# Reviewing a minibinder against a thioredoxin family protein

This site, on a thioredoxin family protein from the Terrabacteria group, asks a binder to cover a tryptophan and a proline while also accommodating the polar and charged side chains around them. Burying nonpolar surface generally helps binding, but a polar group stripped of water needs a new partner.

Target sequence: MKKLMLGLAGVFALSGAFAQDTMMKSGYVEYSQKAFDSAVKMKRVLFFAASWCPSCRGADKDINSKLKTIPENLVIFKTDYDSQTALKTKYGITSQHTFVYVDAKGAALKKWSGGGLAEIVKAVDSMK

Starting binder, 63 residues: DRSKYERMRDKFRAQNFSLDQLQNEYDAGREDIQDGLGDDPDYRRFFDFIRRQLEEAKRRAAQ

In silico complex, binder last:
């Protein structure tokens, strides 16, 4: 009887995990630790942007104008350059309009500055 | 308290942008002006500040 209960719990846990994973969708969202961690099975890109930064605003407009073209397995996190001090330290971010593509453990795979959605997609595809 | 312009200026200045970075910010700021941000007097002052920073950097690079 105890073994049957463990088997049911295991099946439920797997089902719950898959349902939670399939609820994360590709897109362009504000960074939060919760959203970032929920997207662990997705390709994740941090976009360090400052509201005072003209080129950051240009990239933001570019991504927002092309939301439907974001690949199904990619989430882009708009990450506030001014306030996200811990993330800037972790990834060595020293200027705004900087992107970081991370692996499932949150380690940097690629870091670059400038551009918009086309450069993000190129960076993610180059690392397959 | 500091104006919207002064806050943007101070954050921009603190970056110590290179000539190439200043050119990129200037080009993006021109587009913002054309897209209607030129109606905001604080943004117009901020863009004029960026233009002057770029001109200064070009002058220094020519020396």
């Amino acid at each position: 009887m105890k073994k049957l209960m463990l088997g049911l719990a295991g099946v439920f846990a797997l089902s719950g995990a898959f349902a939670q994973d399939t609820m994360m969708k590709s897109g362009y969202v504000e960074y939060s630790q919760k959203a970032f961690d929920s997207a662990v099975k997705m390709k994740r890109v941090l976009f360090f942007a400052a509201s005072w930064c003209p080129s950051c605003r240009g990239a933001d407009k570019d991504i927002n104008s092309k939301l439907k073209t974001i690949p199904e397995n990619l989430v882009i996190f708009k990450t506030d350059y001014d306030s996200q001090t811990a993330l800037k330290t972790k990834y060595g971010i020293t200027s705004q309009h900087t992107f970081v593509y991370v692996d499932a453990k949150g380690a940097a795979l690629k870091k670059w500055s400038g551009g918009g959605l086309a450069e993000i997609v190129k960076a993610v595809d180059s690392m397959k | 308290d500091r104006s919207k312009y002064e806050r943007m200026r101070d954050k921009f200045r603190a970056q110590n942008f290179s000539l190439d970075q200043l050119q990129n910010e200037y080009d993006a700021g021109r587009e913002d002006i054309q897209d209607g941000l030129g109606d905001d007097p604080d943004y117009r002052r901020f863009f004029d500040f960026i233009r002057r920073q770029l001109e200064e950097a070009k002058r220094r690079a020519a020396q």

The binder's first helix lay against the target's Trp52. Its second ran past the target's Pro54, Ser55, Arg57 and Lys61, and its third reached Pro54 and Arg57. Each round tested one mutation on the working design, the best so far. All structures, and all gains, losses and ties, were computed rather than measured.

## Round 1: Y43P

The binder's Tyr43, in helix 3, hydrogen-bonded to the target's Arg57. When Y43P was introduced, the predicted complex was weaker, and the mutation was dropped.

Proline made no consistent contact with the target. It has no hydroxyl to offer and tends to disrupt helices, so either effect could have contributed.

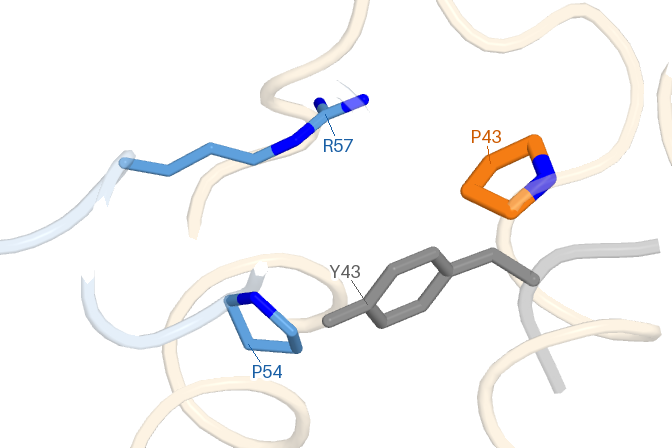
Y43P near target Pro54 and Arg57, with the old side chain in gray, the new one in orange and target residues in blue. Here and below, any dashes link polar atoms that lie close in one sampled model; a bond that most other predictions lack is treated as absent in the text.

## Round 2: Q15L

The binder's Gln15, in helix 1, touched the target's Trp52 and Tyr81 and hydrogen-bonded to the latter. The short version for Q15L: likely no change in predicted binding. Gln15 stayed.

Leucine kept only the Trp52 contact, suggesting that the Tyr81 interaction was dispensable or that a greasier side chain compensated.

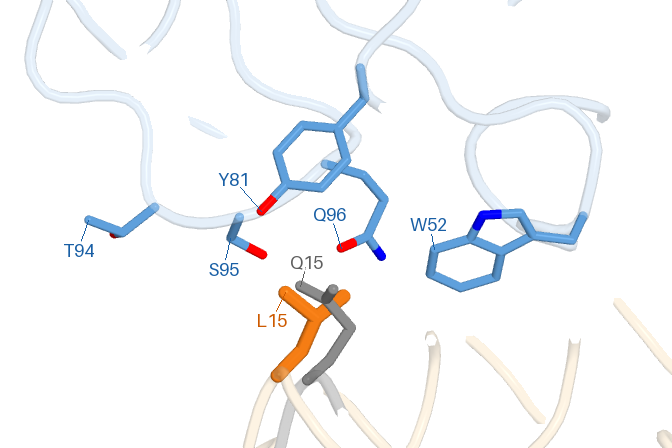
Q15L with target Trp52, Tyr81 and Gln96.

## Round 3: E25Q

The binder's Glu25, in helix 2, sat against the target's Ser55, hydrogen-bonding to its backbone and side chain and to target Gln96. With E25Q, predicted binding weakened, so glutamate stayed.

Glutamine preserved the Ser55 bonds but lost Gln96, as did the binder's Phe17. A neutral amide probably accepted hydrogen bonds less strongly than the carboxylate.

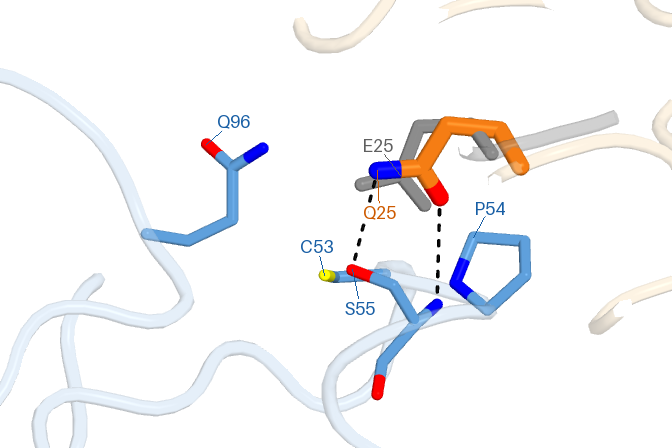
E25Q with target Pro54, Ser55 and Gln96.

## Round 4: K11E

The binder's Lys11, in helix 1, lay against the target's Trp52 and Asp82, forming a salt bridge with the aspartate. When K11E was introduced, the modelled complex was far weaker, and it was rejected.

Glutamate touched only Trp52, and the pose shifted. The binder's Phe12 and Gln15 left Trp52, Gln15 moved to target Ser95 and Gln96, and binder Phe17 lost Gln96. Repulsion from Asp82 plausibly displaced the helix.

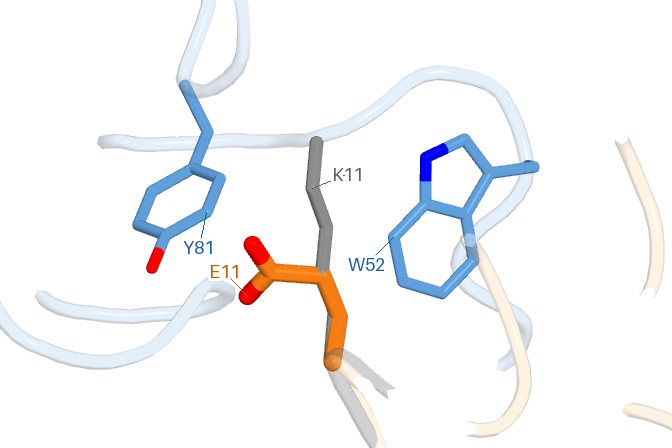
K11E with target Trp52 and Tyr81, the old binder laid onto the new pose.

## Round 5: E25T

This mutation put a short, branched side chain in place of the binder's Glu25, partner to the target's Ser55 and Gln96. The short version for E25T: likely much worse binding, by prediction. It was discarded.

The binder could not be placed reliably on the target. Threonine may have been too short to reach Ser55, and it lacked the charge.

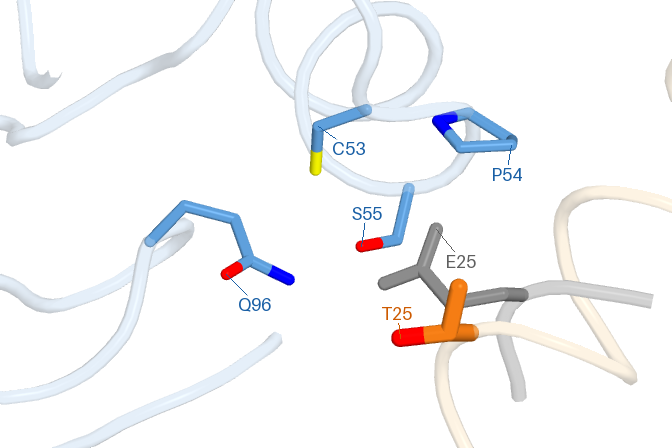
E25T with target Pro54, Ser55 and Gln96.

## Round 6: I50W

The binder's Ile50, in helix 3, rested on the target's Pro54. With I50W, computed binding weakened sharply, and isoleucine was retained.

Tryptophan still reached Pro54, but the binder's Phe46 no longer did. The large ring probably disturbed a close fit around the proline.

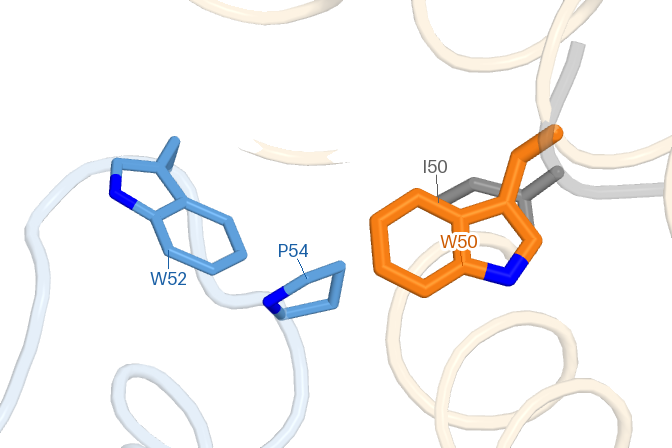
I50W with target Trp52 and Pro54.

## Round 7: D35V

The binder's Asp35, in helix 2, formed a salt bridge with the target's Lys61. When D35V was introduced, the predicted complex was weaker, so aspartate stayed.

Valine only grazed Lys61. Losing the charge pair was the likely cost, although valine is also a mediocre helix former.

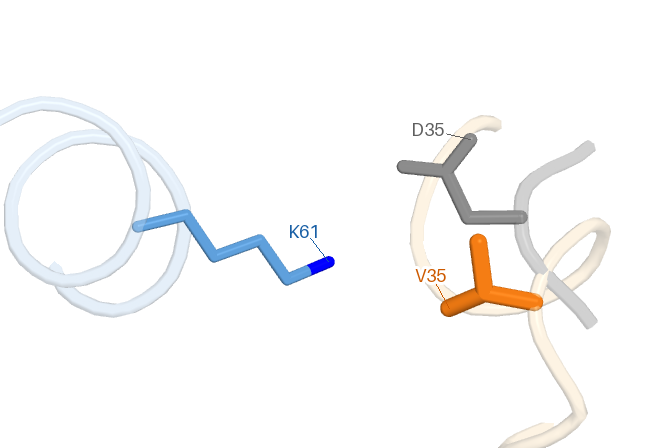
D35V with target Lys61.

## Round 8: Q15E

Here the binder's Gln15, which touched target Trp52 and hydrogen-bonded to target Tyr81, became an acid of similar shape. The short version for Q15E: likely better predicted binding. It joined the working design.

Glutamate made the same contacts, so these did not explain the gain. A carboxylate might have accepted the Tyr81 hydrogen bond more strongly.

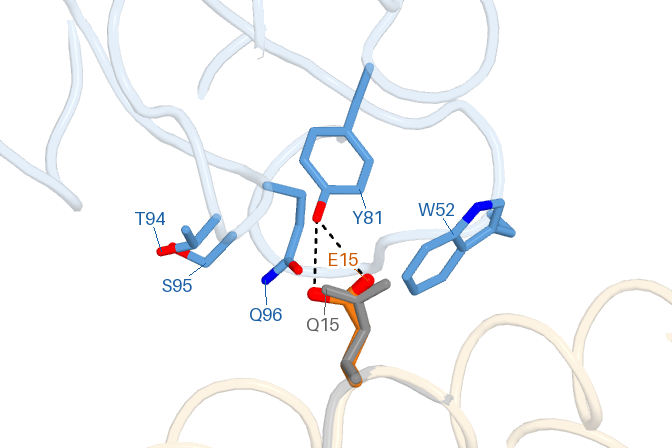
Q15E with target Trp52, Tyr81 and Gln96.

## Round 9: E25Y

In the new working design, the binder's Glu25 still bonded to the target's Ser55, though no longer to Gln96. With E25Y, predicted binding fell steeply, and the mutation was set aside.

No trustworthy arrangement of the complex emerged. A bulky, neutral ring presumably could not reproduce the carboxylate's fit at Ser55.

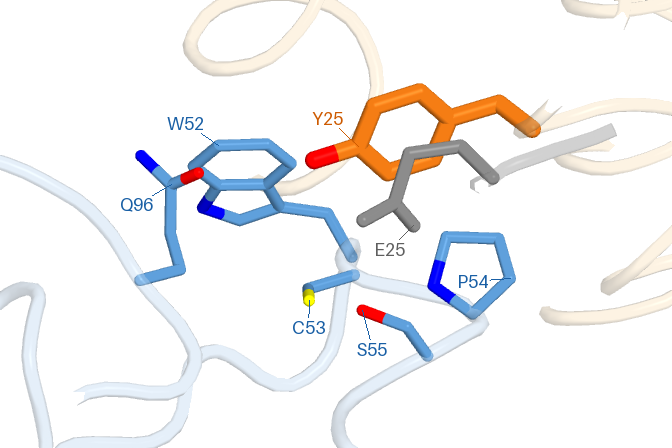
E25Y with target Trp52, Ser55 and Gln96.

## Round 10: D32E

The binder's Asp32, in helix 2, formed salt bridges with the target's Arg57 and Lys61. When D32E was introduced, the modelled complex was tighter, and the mutation was carried forward.

Glutamate gave up Lys61, kept the Arg57 bridge and lay against target Pro54 and Arg57. The binder's Tyr43 replaced its Leu37 in resting against Arg57, and its Lys11 lost the salt bridge to target Asp82. The extra methylene seemingly bought enough packing to outweigh those losses.

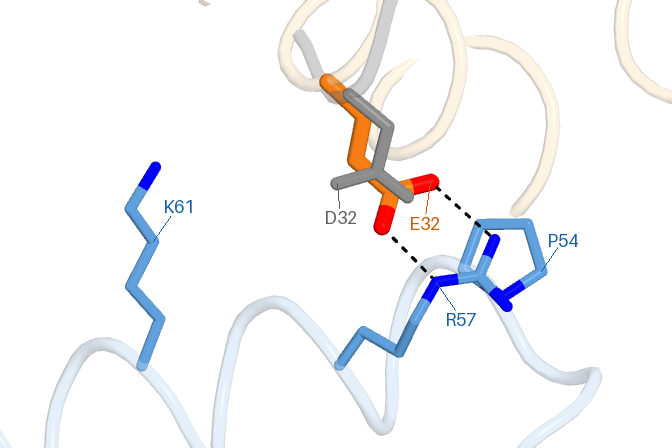
D32E with target Pro54, Arg57 and Lys61.

## Round 11: G29A

The binder's Gly29, in helix 2, only brushed the target's Pro54. The short version for G29A: likely no change in computed affinity. Glycine remained.

Alanine's methyl group settled against Pro54. There was apparently room for it, but little to gain.

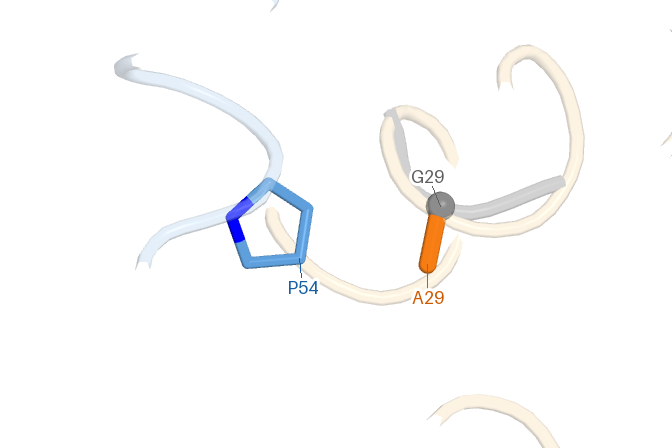
G29A with target Pro54.

## Round 12: E25K

This mutation reversed the charge of the binder's Glu25, which hydrogen-bonded to the target's Ser55. With E25K, predicted binding weakened greatly, and it was rejected.

The binder's position on the target became uncertain. Lysine's ammonium group cannot accept hydrogen bonds, which fitted the idea that Ser55 called for a strong acceptor.

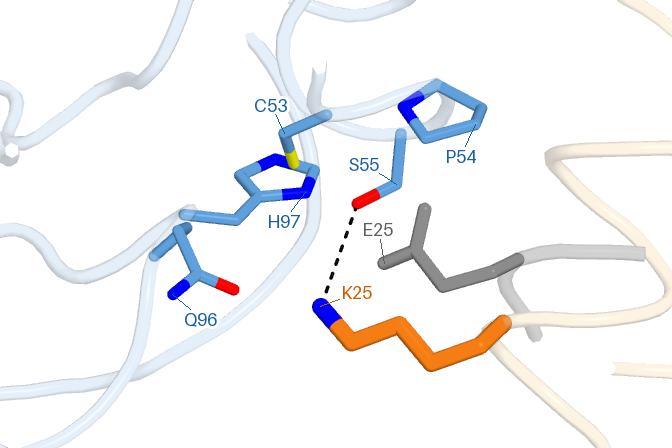
E25K with target Ser55, Gln96 and His97.

## Round 13: K11I

The binder's Lys11 now touched the target's Trp52 and Asp82 without a salt bridge. When K11I was introduced, the predicted complex was weaker, so lysine stayed.

Isoleucine kept Trp52 but lost Asp82, while binder Glu25 regained its bond to target Gln96. Lysine's reach, or its charge near the aspartate, apparently still mattered.

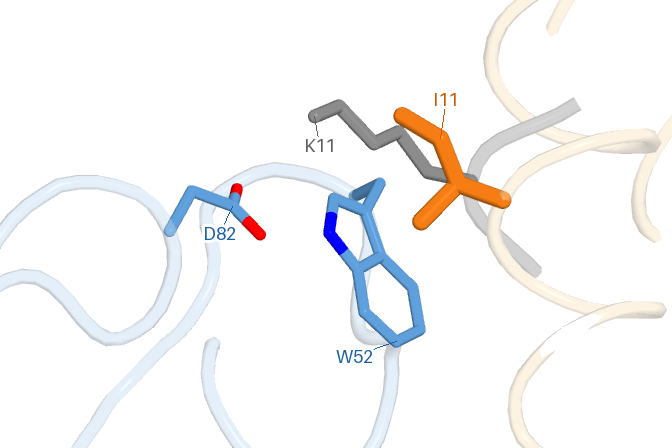
K11I with target Trp52 and Asp82.

## Round 14: E32Y

The binder's Glu32 lay against the target's Pro54 and Arg57 and paired with the arginine's charge. The short version for E32Y: likely far worse predicted binding. Glutamate was kept.

Tyrosine touched target Arg57 and Gly58 and hydrogen-bonded to their backbone. Elsewhere, binder Lys11 recovered its bridge to target Asp82, and binder Glu15 stopped packing against target Tyr81. The new bonds apparently could not replace the Arg57 charge pair and Pro54 contact.

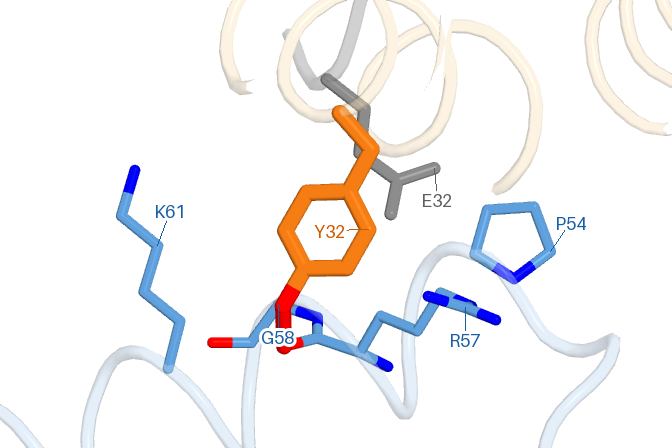
E32Y with target Pro54, Arg57, Gly58 and Lys61.

## Round 15: I50H

A polar ring replaced the binder's Ile50, which covered part of the target's Pro54. With I50H, modelled binding weakened, and the mutation was dropped.

Histidine made no lasting target contact, and binder Phe46 again lost Pro54, though binder Glu15 picked up target Gln96. Together with I50W, this suggested that a compact aliphatic side chain suited the spot better than a ring.

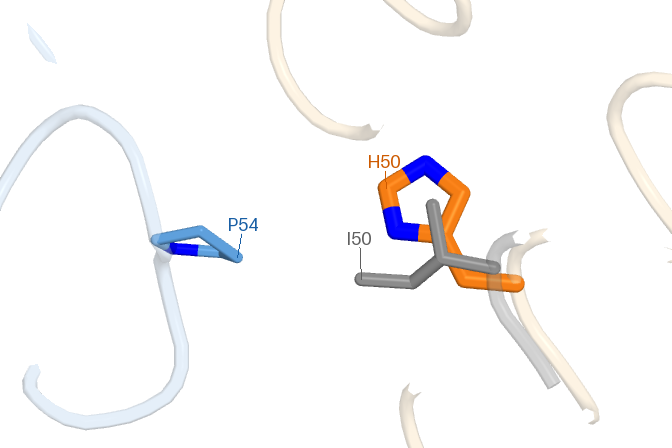
I50H with target Pro54.

## Round 16: A28K

The binder's Ala28, in helix 2, touched the target's Pro54 and Ser55. When A28K was introduced, the predicted complex was essentially no different, and alanine remained.

Lysine kept the same partners, and binder Glu25 bonded to target Gln96. The base of the side chain probably supplied the contact while its charged tip stayed in water.

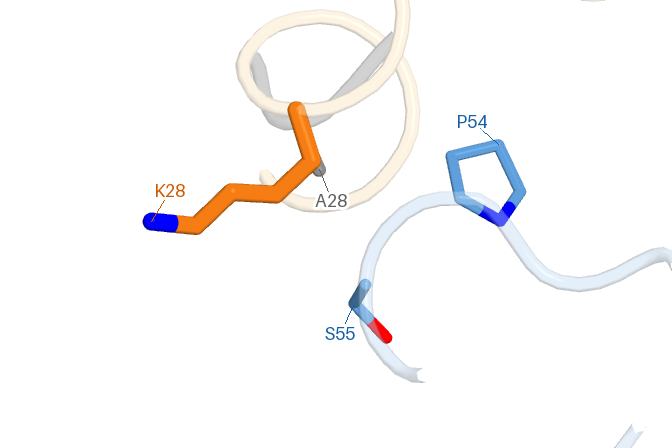
A28K with target Pro54 and Ser55.

## Round 17: K11S

This mutation shortened the binder's Lys11, which spanned the target's Trp52 and Asp82. The short version for K11S: likely worse computed binding. It was not adopted.

Serine touched only Trp52. Binder Glu15 lost target Trp52 and Tyr81, although binder Glu25 gained a bond to target Gln96. Like glutamate and isoleucine here, serine gave up Asp82, again pointing to lysine's length and charge.

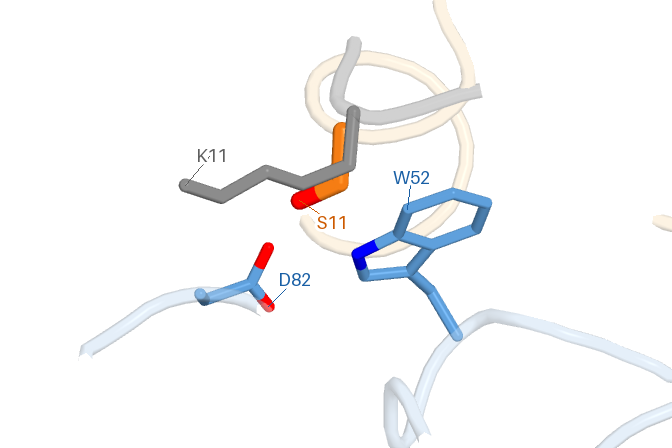
K11S with target Trp52 and Asp82.

## Round 18: E15Q

The binder's Glu15, which touched target Trp52 and hydrogen-bonded to target Tyr81, reverted to glutamine. With E15Q, predicted binding held steady, and the working design kept glutamate.

Glutamine retained only Trp52. The advantage from round 8 was not evident with Glu32 present, so it may have depended on context.

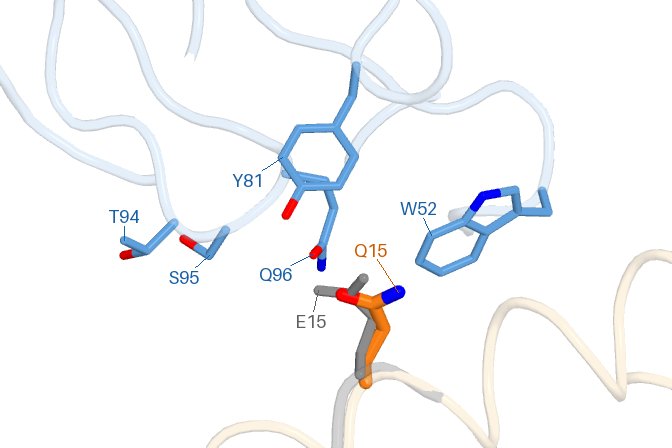
E15Q with target Trp52, Tyr81 and Gln96.

## The final design

The best design carried Q15E/D32E. It had a confidently modelled interface and was predicted to bind far better than the start.

Final sequence: DRSKYERMRDKFRAENFSLDQLQNEYDAGREEIQDGLGDDPDYRRFFDFIRRQLEEAKRRAAQ

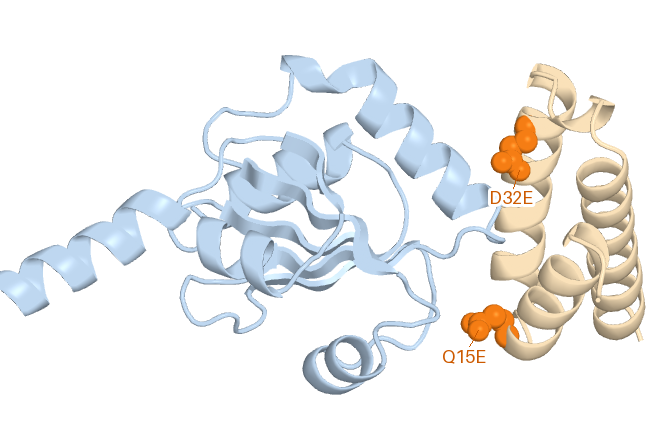
The whole final complex, with the target in pale blue, the binder in pale orange and side chains that differ from the start as orange spheres.

## What this target wants from a binder

The predictions favored acids along the binder's second helix: Glu25 at target Ser55, Glu32 at target Arg57 and Pro54, and Asp35 at target Lys61. Position 25 was especially demanding, since even glutamine fell short and threonine, tyrosine and lysine left no reliable complex. At position 32, glutamate outdid both the shorter aspartate and the neutral tyrosine.

They also favored keeping the nonpolar surfaces covered. The binder's Met8, Phe12 and Phe17, never mutated, met target Trp52, while its Phe46 and Ile50 met target Pro54. Lysine was preferred at binder position 11, beside target Trp52 and Asp82, and tyrosine over proline at 43, beside target Arg57. Binder position 15 was permissive, with a context-dependent preference for glutamate, and Lys28 and Ala29 were each tolerated without benefit.

The changes to avoid, by these predictions, were removing any of the helix 2 acids named above, placing an acid at position 11, and putting tryptophan or histidine at position 50.